# Reshaping a nanobody against a Terriglobia ferredoxin

We start with a nanobody whose CDR loops rest against the strands and a neighbouring helix of a ferredoxin from Terriglobia. All structures and outcomes here are computed, so they are plausible but untested by experiment.

The target sequence: MSAAASRARRPTAKTGASTIHKIELDTPDGRHTIECEDSEFVWNAAARAGLRLPSICHQGRCLTCAAKLLKGEVDQAAAVSYFEADRAAGFTLLCTARPRTDLVIETHQQDAMRKHRQAEGLPAPYA

The starting nanobody: QVQLVESGGGSVQAGGSLRLSCAASGRTAILNAMAWFRQAPGKERENVAVIKISFGRTYYAESVKGRFTISRDNAKNTVYLQMNSLKPEDTAVYYCAAVLNFYDEKLYESEVDYWGQGTQVTVSS

Backbone model:
Amino acid sequence: MSAAASRARRPTAKTGASTIHKIELDTPDGRHTIECEDSEFVWNAAARAGLRLPSICHQGRCLTCAAKLLKGEVDQAAAVSYFEADRAAGFTLLCTARPRTDLVIETHQQDAMRKHRQAEGLPAPYA
Amino acid sequence: QVQLVESGGGSVQAGGSLRLSCAASGRTAILNAMAWFRQAPGKERENVAVIKISFGRTYYAESVKGRFTISRDNAKNTVYLQMNSLKPEDTAVYYCAAVLNFYDEKLYESEVDYWGQGTQVTVSS
């Protein structure tokens, strides 16, 4: 019972330290698991892991990087054009999404998000 | 708000076929999966088949594999259940279901967000 790794050796979060989250991505090519820091955009982490996800603007303005967030939470504050109705409907823009938790995401949701935007009377690029 | 309307139920002899349809309307862009459930008299409602709206992946209850096929017509927001080689034990009320957050391979009744009114299927010996 002298395992020094018990309480005294538990990792503690440092002020300003990044937390690494597990991201499960369901894509047309299959399901993938990647790691993403809480300060990193999910699209960038996916690209670093070798995945080719849709993107154009990287500003959260177009809908090319749209995805559905099935589990977890993201910080979308970096997006130029992201609305509360989008979050409530479970859409996320991967190019400006930072993970707050582990995530489960369905990629390639541009058409679904565009239809959602149209139904809400919100800007729907390329519609 | 999503509305689901089933059709295609009826009576058929054992070994026969039926095709059920479920038309979805309203805010359908938020849907993640659609499914069929069934409830025989005196039994709990059970999942029969699921189709993911993205990428078209499908899942089936073991009792219907190889006999039933779930499919979707994207242009009409309509999901179908093709039921072949029907047996008397397939007799039930069949319900269309729609789900906002389905990731797993098995769909439980408690996870369903929208239900249709149901359509009766009767398979006679």

Numbering runs sequentially along each chain, with no antibody scheme. In CDR1, Arg27 forms a salt bridge with target Glu120, and Ala29 leans on target Lys115 and His116. The binder's Asn32, Lys52 and Ser54 converge on target Glu106. In CDR2, Phe55 covers the patch around target Pro28, while Arg57 pairs with target Asp26. From CDR3, Tyr103 lies against target Leu70 and Val104.

This design is our first template, the running best on which each variant is built and against which it is judged.

## 1. Ala29Leu/Ser54Tyr/Arg57Lys/Tyr103Asp

Ala29Leu/Ser54Tyr/Arg57Lys/Tyr103Asp is predicted to impair binding severely. The variant has no reliable pose, so we can reason only from the old contacts. Tyrosine may be too bulky where Ser54 hydrogen-bonds to target Glu106 and Gln109, and aspartate seems a poor partner for the greasy target Leu70 and Val104. We cannot blame any single edit, and the template stays.

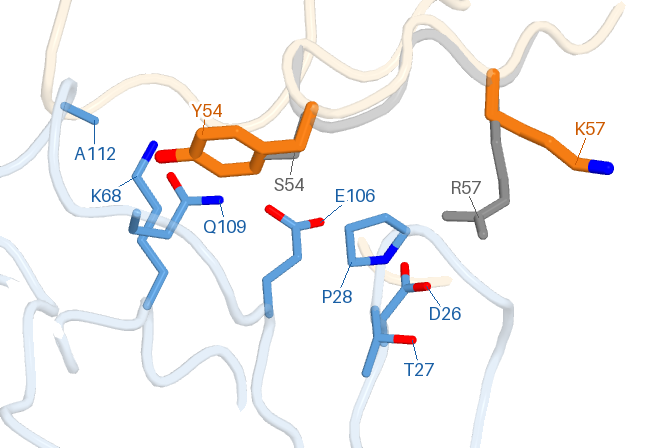
Ser54Tyr and Arg57Lys laid onto the template's pose near target Asp26, Glu106 and Gln109, with old side chains gray, new ones orange and target residues blue. These views use one predicted model apiece and draw its polar contacts as dashes; some don't hold up in repeat predictions, and the text doesn't count them.

## 2. Tyr59Trp/Leu100Phe/Tyr103Ser

With Tyr59Trp/Leu100Phe/Tyr103Ser, predicted binding is about unchanged. Ser103 still touches target Leu70 but gives up target Val104 and Arg31, while Trp59 finds no lasting partner. Meanwhile, Phe100 makes a backbone hydrogen bond to target Lys68, and binder Asn101 engages target Leu70. Gains and losses may cancel, and the edits are not kept.

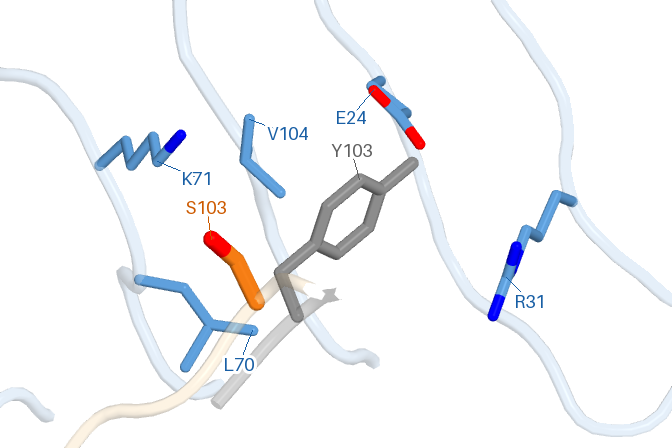
Tyr103Ser beside target Arg31, Leu70, Lys71 and Val104.

## 3. Leu31Asp/Asn32Leu/Lys52Leu/Tyr103Phe

Leu31Asp/Asn32Leu/Lys52Leu/Tyr103Phe is predicted to impair binding greatly, and the nanobody can no longer be placed with confidence. In the template, Asn32 offers target Glu106 a hydrogen bond and Lys52 offers it a salt bridge. Leucine can supply neither, so a carboxylate stranded among hydrocarbons is one plausible cause.

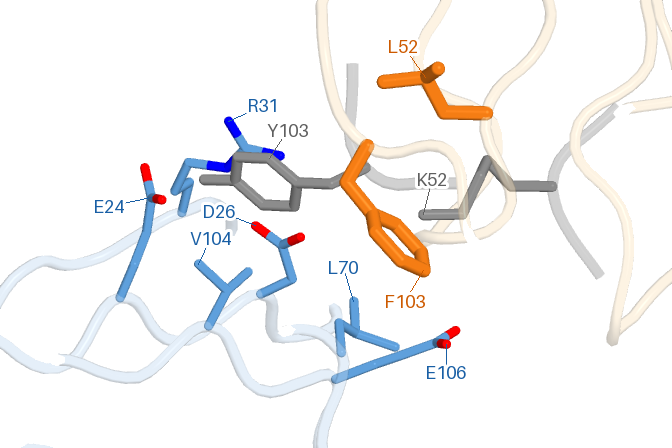
Tyr103Phe and Lys52Leu with target Asp26, Leu70, Val104 and Glu106.

## 4. Arg57Val/Leu100Ile/Tyr103Lys

The prediction for Arg57Val/Leu100Ile/Tyr103Lys is impaired binding. Valine loses arginine's salt bridge to target Asp26 and its hydrogen bond to the backbone of target Thr27. Binder Asn32 and Ser54 also lose their hydrogen bonds to target Glu106. Lys103 lies along target Leu70 and Lys71, and Ile100 gains a backbone hydrogen bond to target Lys68, but these apparently fail to compensate.

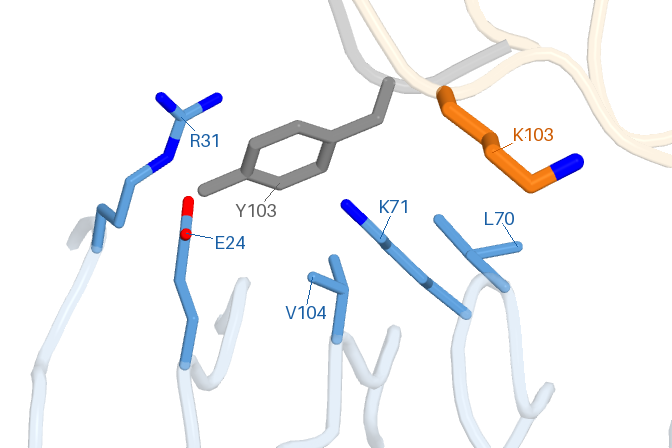
Tyr103Lys among target Arg31, Leu70, Lys71 and Val104.

## 5. Ile30Lys/Leu31Phe/Ser54Asn/Tyr103Phe

Together, Ile30Lys/Leu31Phe/Ser54Asn/Tyr103Phe are predicted to impair binding sharply, leaving no trustworthy pose. The template's Ile30 and Leu31 only brush target Lys68, so a new lysine there might meet repulsion. Asparagine might also fit poorly where the smaller Ser54 reaches target Glu106. This variant cannot separate those possibilities.

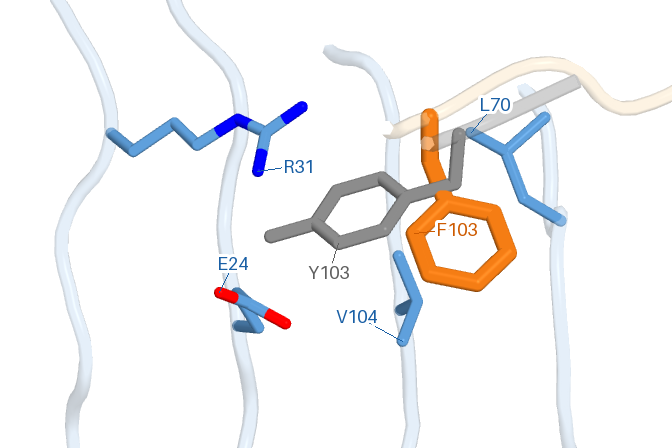
Tyr103Phe with target Glu24, Arg31, Leu70 and Val104.

## 6. Ile30Val

Ile30Val alone is predicted to leave binding much as it is. Isoleucine grazes target Lys68 and Ala89, and valine makes a backbone hydrogen bond to that same lysine. A backbone bond needs no particular side chain, which may be why trimming a methyl group matters so little. We keep Ile30.

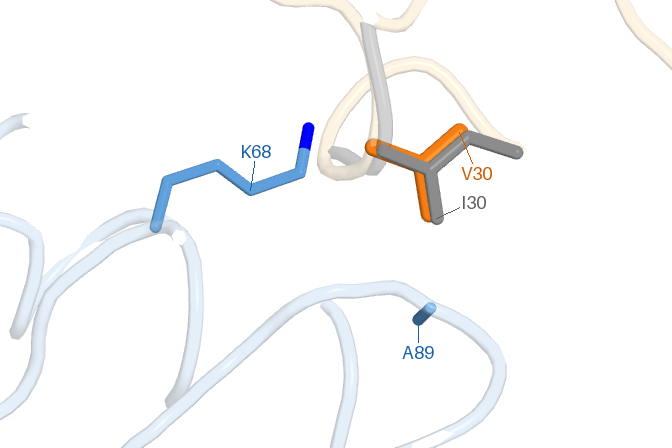
Ile30Val next to target Lys68 and Ala89.

## 7. Ser54Ala/Phe55Leu/Arg57Ile/Asn101His

For Ser54Ala/Phe55Leu/Arg57Ile/Asn101His, binding is predicted to be heavily impaired. No dependable pose emerges, but consider what CDR2 surrenders: the hydroxyl facing target Glu106 and Gln109, the ring spread over target Asp26, Thr27 and Pro28, and the charge paired with that aspartate. Any of these could matter, whereas the original Asn101 only skims target Leu69 and Leu70.

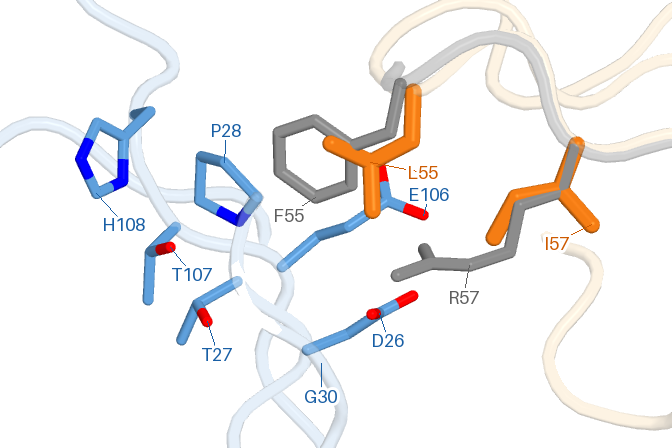
Phe55Leu and Arg57Ile laid onto the template's pose, with target Asp26, Thr27, Pro28, Glu106 and His108.

## 8. Arg27Tyr/Ile30Gly/Asn101Thr/Tyr103His

Arg27Tyr/Ile30Gly/Asn101Thr/Tyr103His is predicted to impair binding. Tyr27 trades the salt bridge with target Glu120 for a hydrogen bond to target His116 and contact with target Ala119. Gly30 bonds through the backbone to target Lys68, and Thr101 stays marginal. His103 leaves target Leu70 and Val104 for target Lys71, so poorer cover of that hydrophobic patch may contribute.

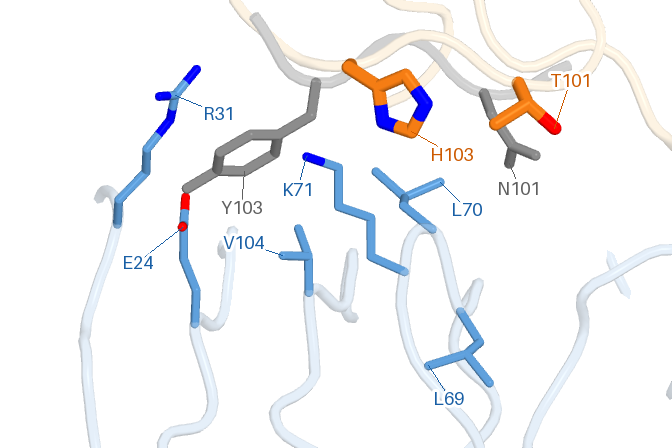
Tyr103His and Asn101Thr near target Leu69, Leu70, Lys71 and Val104.

## 9. Arg57Leu

By itself, Arg57Leu is predicted to impair binding drastically, and no convincing pose remains. Here we can assign the effect to one position. Leucine can neither pair with target Asp26 nor donate a side-chain hydrogen bond to the backbone of target Thr27, which suggests that arginine anchors this edge. The contacts do not explain why variant 4, with valine here, suffers less.

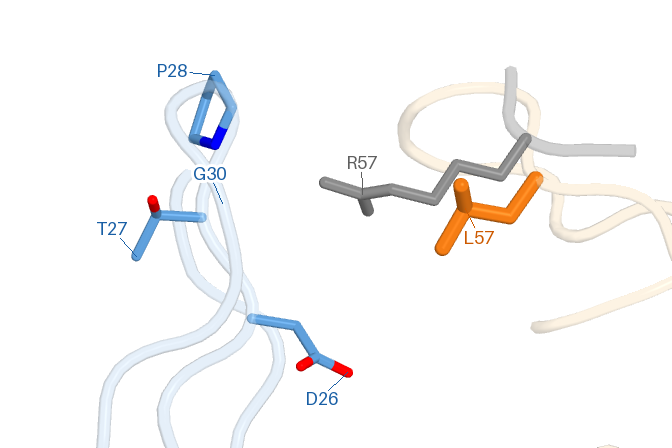
Arg57Leu with target Asp26, Thr27, Pro28 and Gly30.

## 10. Asn101Phe

Asn101Phe is predicted to improve binding. Where asparagine hardly reaches the surface, phenylalanine settles against target Lys68, Leu70, Ala89 and Gly90, and binder Leu100 gains a backbone hydrogen bond to target Lys68. The ring probably helps by burying nonpolar surface, including the lysine's hydrocarbon stem. This variant becomes the template.

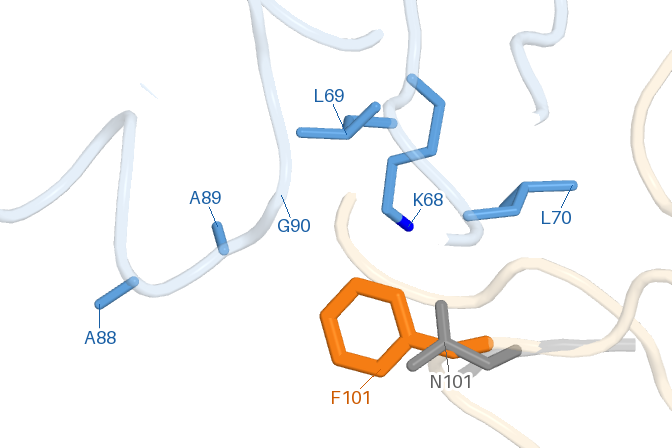
Asn101Phe among target Lys68, Leu70, Ala89 and Gly90.

## 11. Lys52Asn/Phe101Asn/Asp104Arg

Lys52Asn/Phe101Asn/Asp104Arg is predicted to improve binding further, even though it removes the ring we just added. Asn101 retains only target Leu70, and Asn52 replaces the salt bridge to target Glu106 with a hydrogen bond. Binder position 104, previously without a stable contact, now puts a positive charge near target Lys71.

None of that obviously explains a gain. The answer may lie in a shifted CDR1: backbone hydrogen bonds to target Lys68 now come from binder Ala29 and Leu31 instead of Ile30 and Leu100, and Ala29 meets target Ala112. All three edits enter the template.

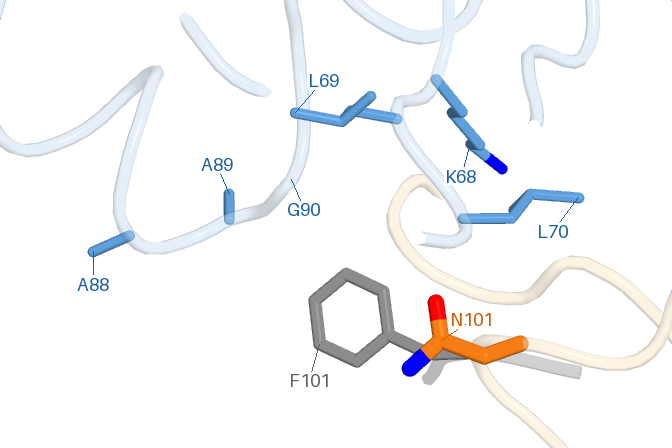
Phe101Asn beside target Lys68, Leu70, Ala89 and Gly90.

## 12. Ala29Tyr/Leu100Gln/Phe102Tyr/Glu105Ser

With Ala29Tyr/Leu100Gln/Phe102Tyr/Glu105Ser, binding is predicted to improve. Tyr29 keeps alanine's contacts with target Lys68 and Ala112 and extends along the target helix over Lys115, His116 and Ala119. Gln100 and Tyr102, like their predecessors, only graze target Leu70, and Ser105 makes no steady contact.

Binder Arg27 loses its salt bridge to target Glu120, and binder Asn32 and Asn101 slip off target Leu70. The new ring on the helix plausibly outweighs these losses, though it is not tested alone here. We carry all four edits forward.

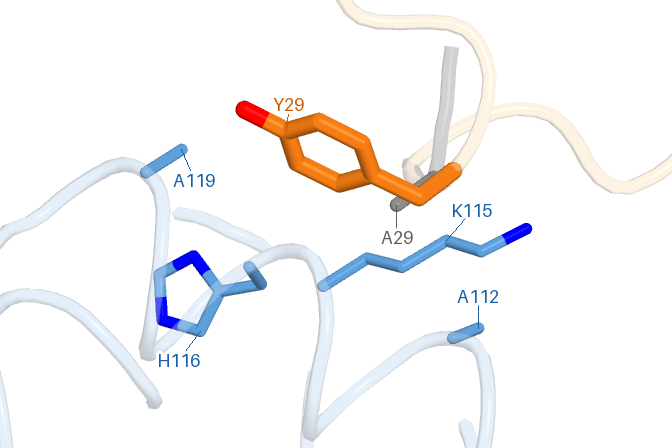
Ala29Tyr with target Ala112, Lys115, His116 and Ala119.

## 13. Ile30Asp/Asn52Arg/Tyr103Phe

Ile30Asp/Asn52Arg/Tyr103Phe is predicted to impair binding strongly. Arg52 gains salt bridges to target Asp26 and Glu106, and Asp30 makes a backbone hydrogen bond to target Lys68. However, binder Tyr29 and Leu31 lose theirs, Tyr29 leaves target Ala112, and Phe103 loses target Leu70. New charge pairs apparently cannot make up for a disturbed fit elsewhere, and the template stands.

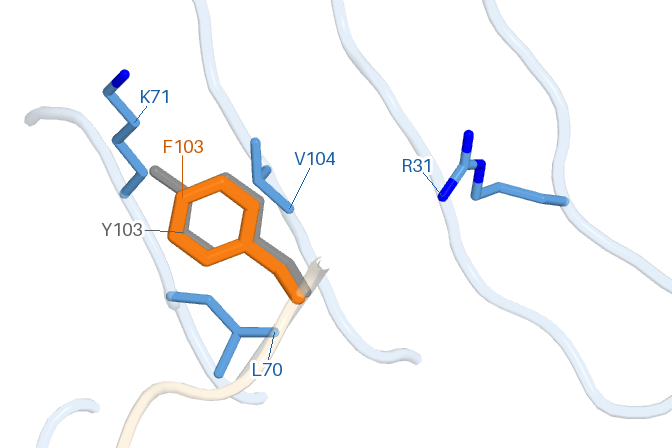
Tyr103Phe near target Arg31, Leu70, Lys71 and Val104.

## 14. Arg27Lys/Leu31Gly/Ser54Asp

For Arg27Lys/Leu31Gly/Ser54Asp, the prediction is greatly impaired binding. Asp54 still hydrogen-bonds to target Gln109, but it sets a negative charge beside target Glu106, formerly serine's partner. Gly31 lets go of target Lys68, and binder Tyr29 shifts off target Ala119. Repulsion and a looser CDR1 may both contribute, despite new salt bridges from Lys27 to target Glu120 and from binder Arg104 to target Glu24.

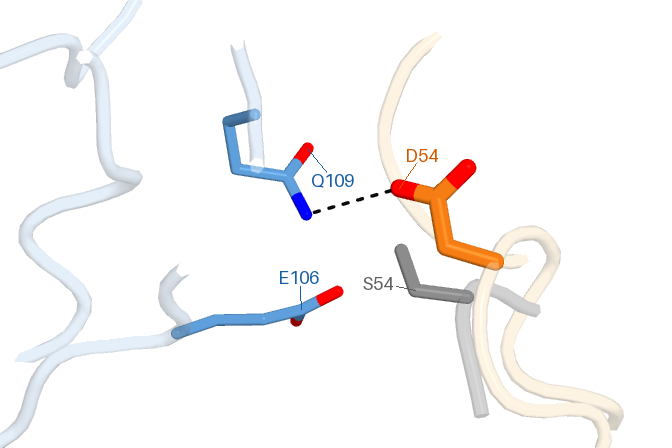
Ser54Asp beside target Glu106 and Gln109.

## 15. Tyr29Val

The single edit Tyr29Val is predicted to impair binding severely. Valine holds neither the target helix nor the backbone hydrogen bond to target Lys68. Further away, binder Asn32 loses target Glu106 and binder Tyr103 loses target Leu70, although binder Ile30 picks up target Phe91. This suggests that Tyr29 helps seat the whole nanobody in a way that short, branched valine cannot.

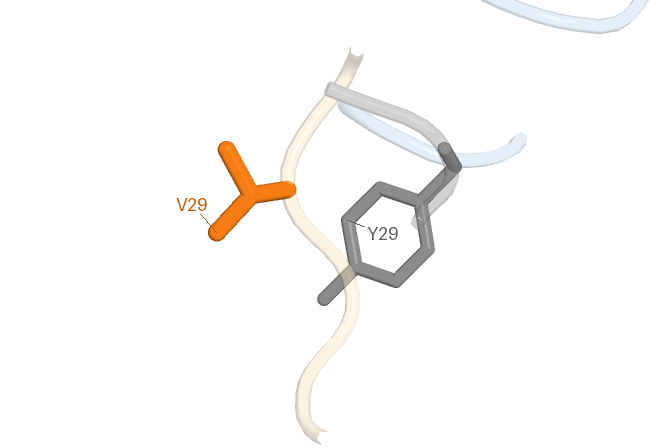
Tyr29Val, with the template laid onto the variant's pose and no target residue near enough to draw.

## 16. Leu31Val/Phe55Leu/Arg57Lys

Leu31Val/Phe55Leu/Arg57Lys is predicted to impair binding by a wide margin, with no credible pose. Lysine keeps the charge but lacks the flat guanidinium group of Arg57, a residue that engages target Asp26, Thr27 and Gly30. Losing the ring over target Pro28, or disturbing Leu31's backbone bond to target Lys68, could matter just as much.

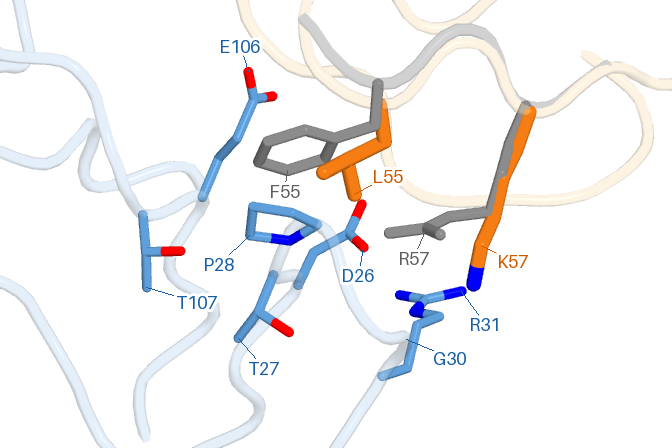
Phe55Leu and Arg57Lys laid onto the template's pose near target Asp26, Thr27, Pro28, Gly30 and Glu106.

## What this target asks of a binder

The best design overall is variant 12, predicted to bind far better than the start, with a confidently modelled interface. It carries Ala29Tyr/Lys52Asn/Leu100Gln/Phe102Tyr/Asp104Arg/Glu105Ser.

Its sequence: QVQLVESGGGSVQAGGSLRLSCAASGRTYILNAMAWFRQAPGKERENVAVINISFGRTYYAESVKGRFTISRDNAKNTVYLQMNSLKPEDTAVYYCAAVQNYYRSKLYESEVDYWGQGTQVTVSS

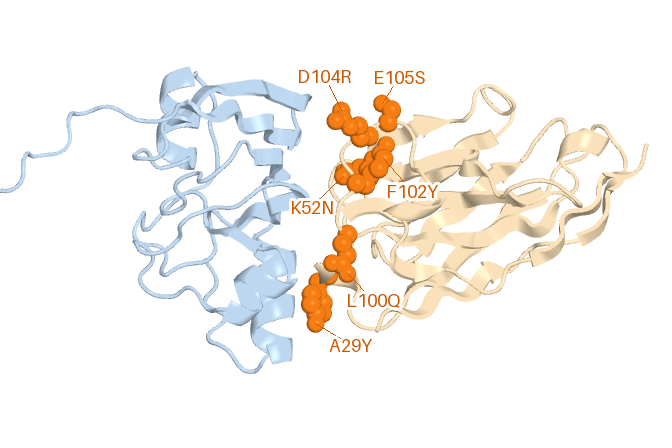
The final complex, with the target pale blue, the binder pale orange and side chains that differ from the start as orange spheres.

The predictions favor tyrosine at binder position 29, lying along the target helix, and arginine at 57, pairing with target Asp26. Single edits support both choices. They also favor neutral hydrogen-bond donors, the binder's Asn32, Asn52 and Ser54, around target Glu106, and a CDR1 backbone that reaches target Lys68.

Binder Phe55 covers the region around target Pro28, and Tyr103 covers target Leu70 and Val104, though neither is edited alone and one combination tolerates serine at 103. Phenylalanine at binder position 101 helps in one template, but the best design does without it.

The predictions argue against aliphatic replacements for Arg57 and against valine at 29. More tentatively, they disfavor acidic or greasy side chains in place of the donors facing target Glu106, and extra salt bridges that come at the expense of CDR1's fit.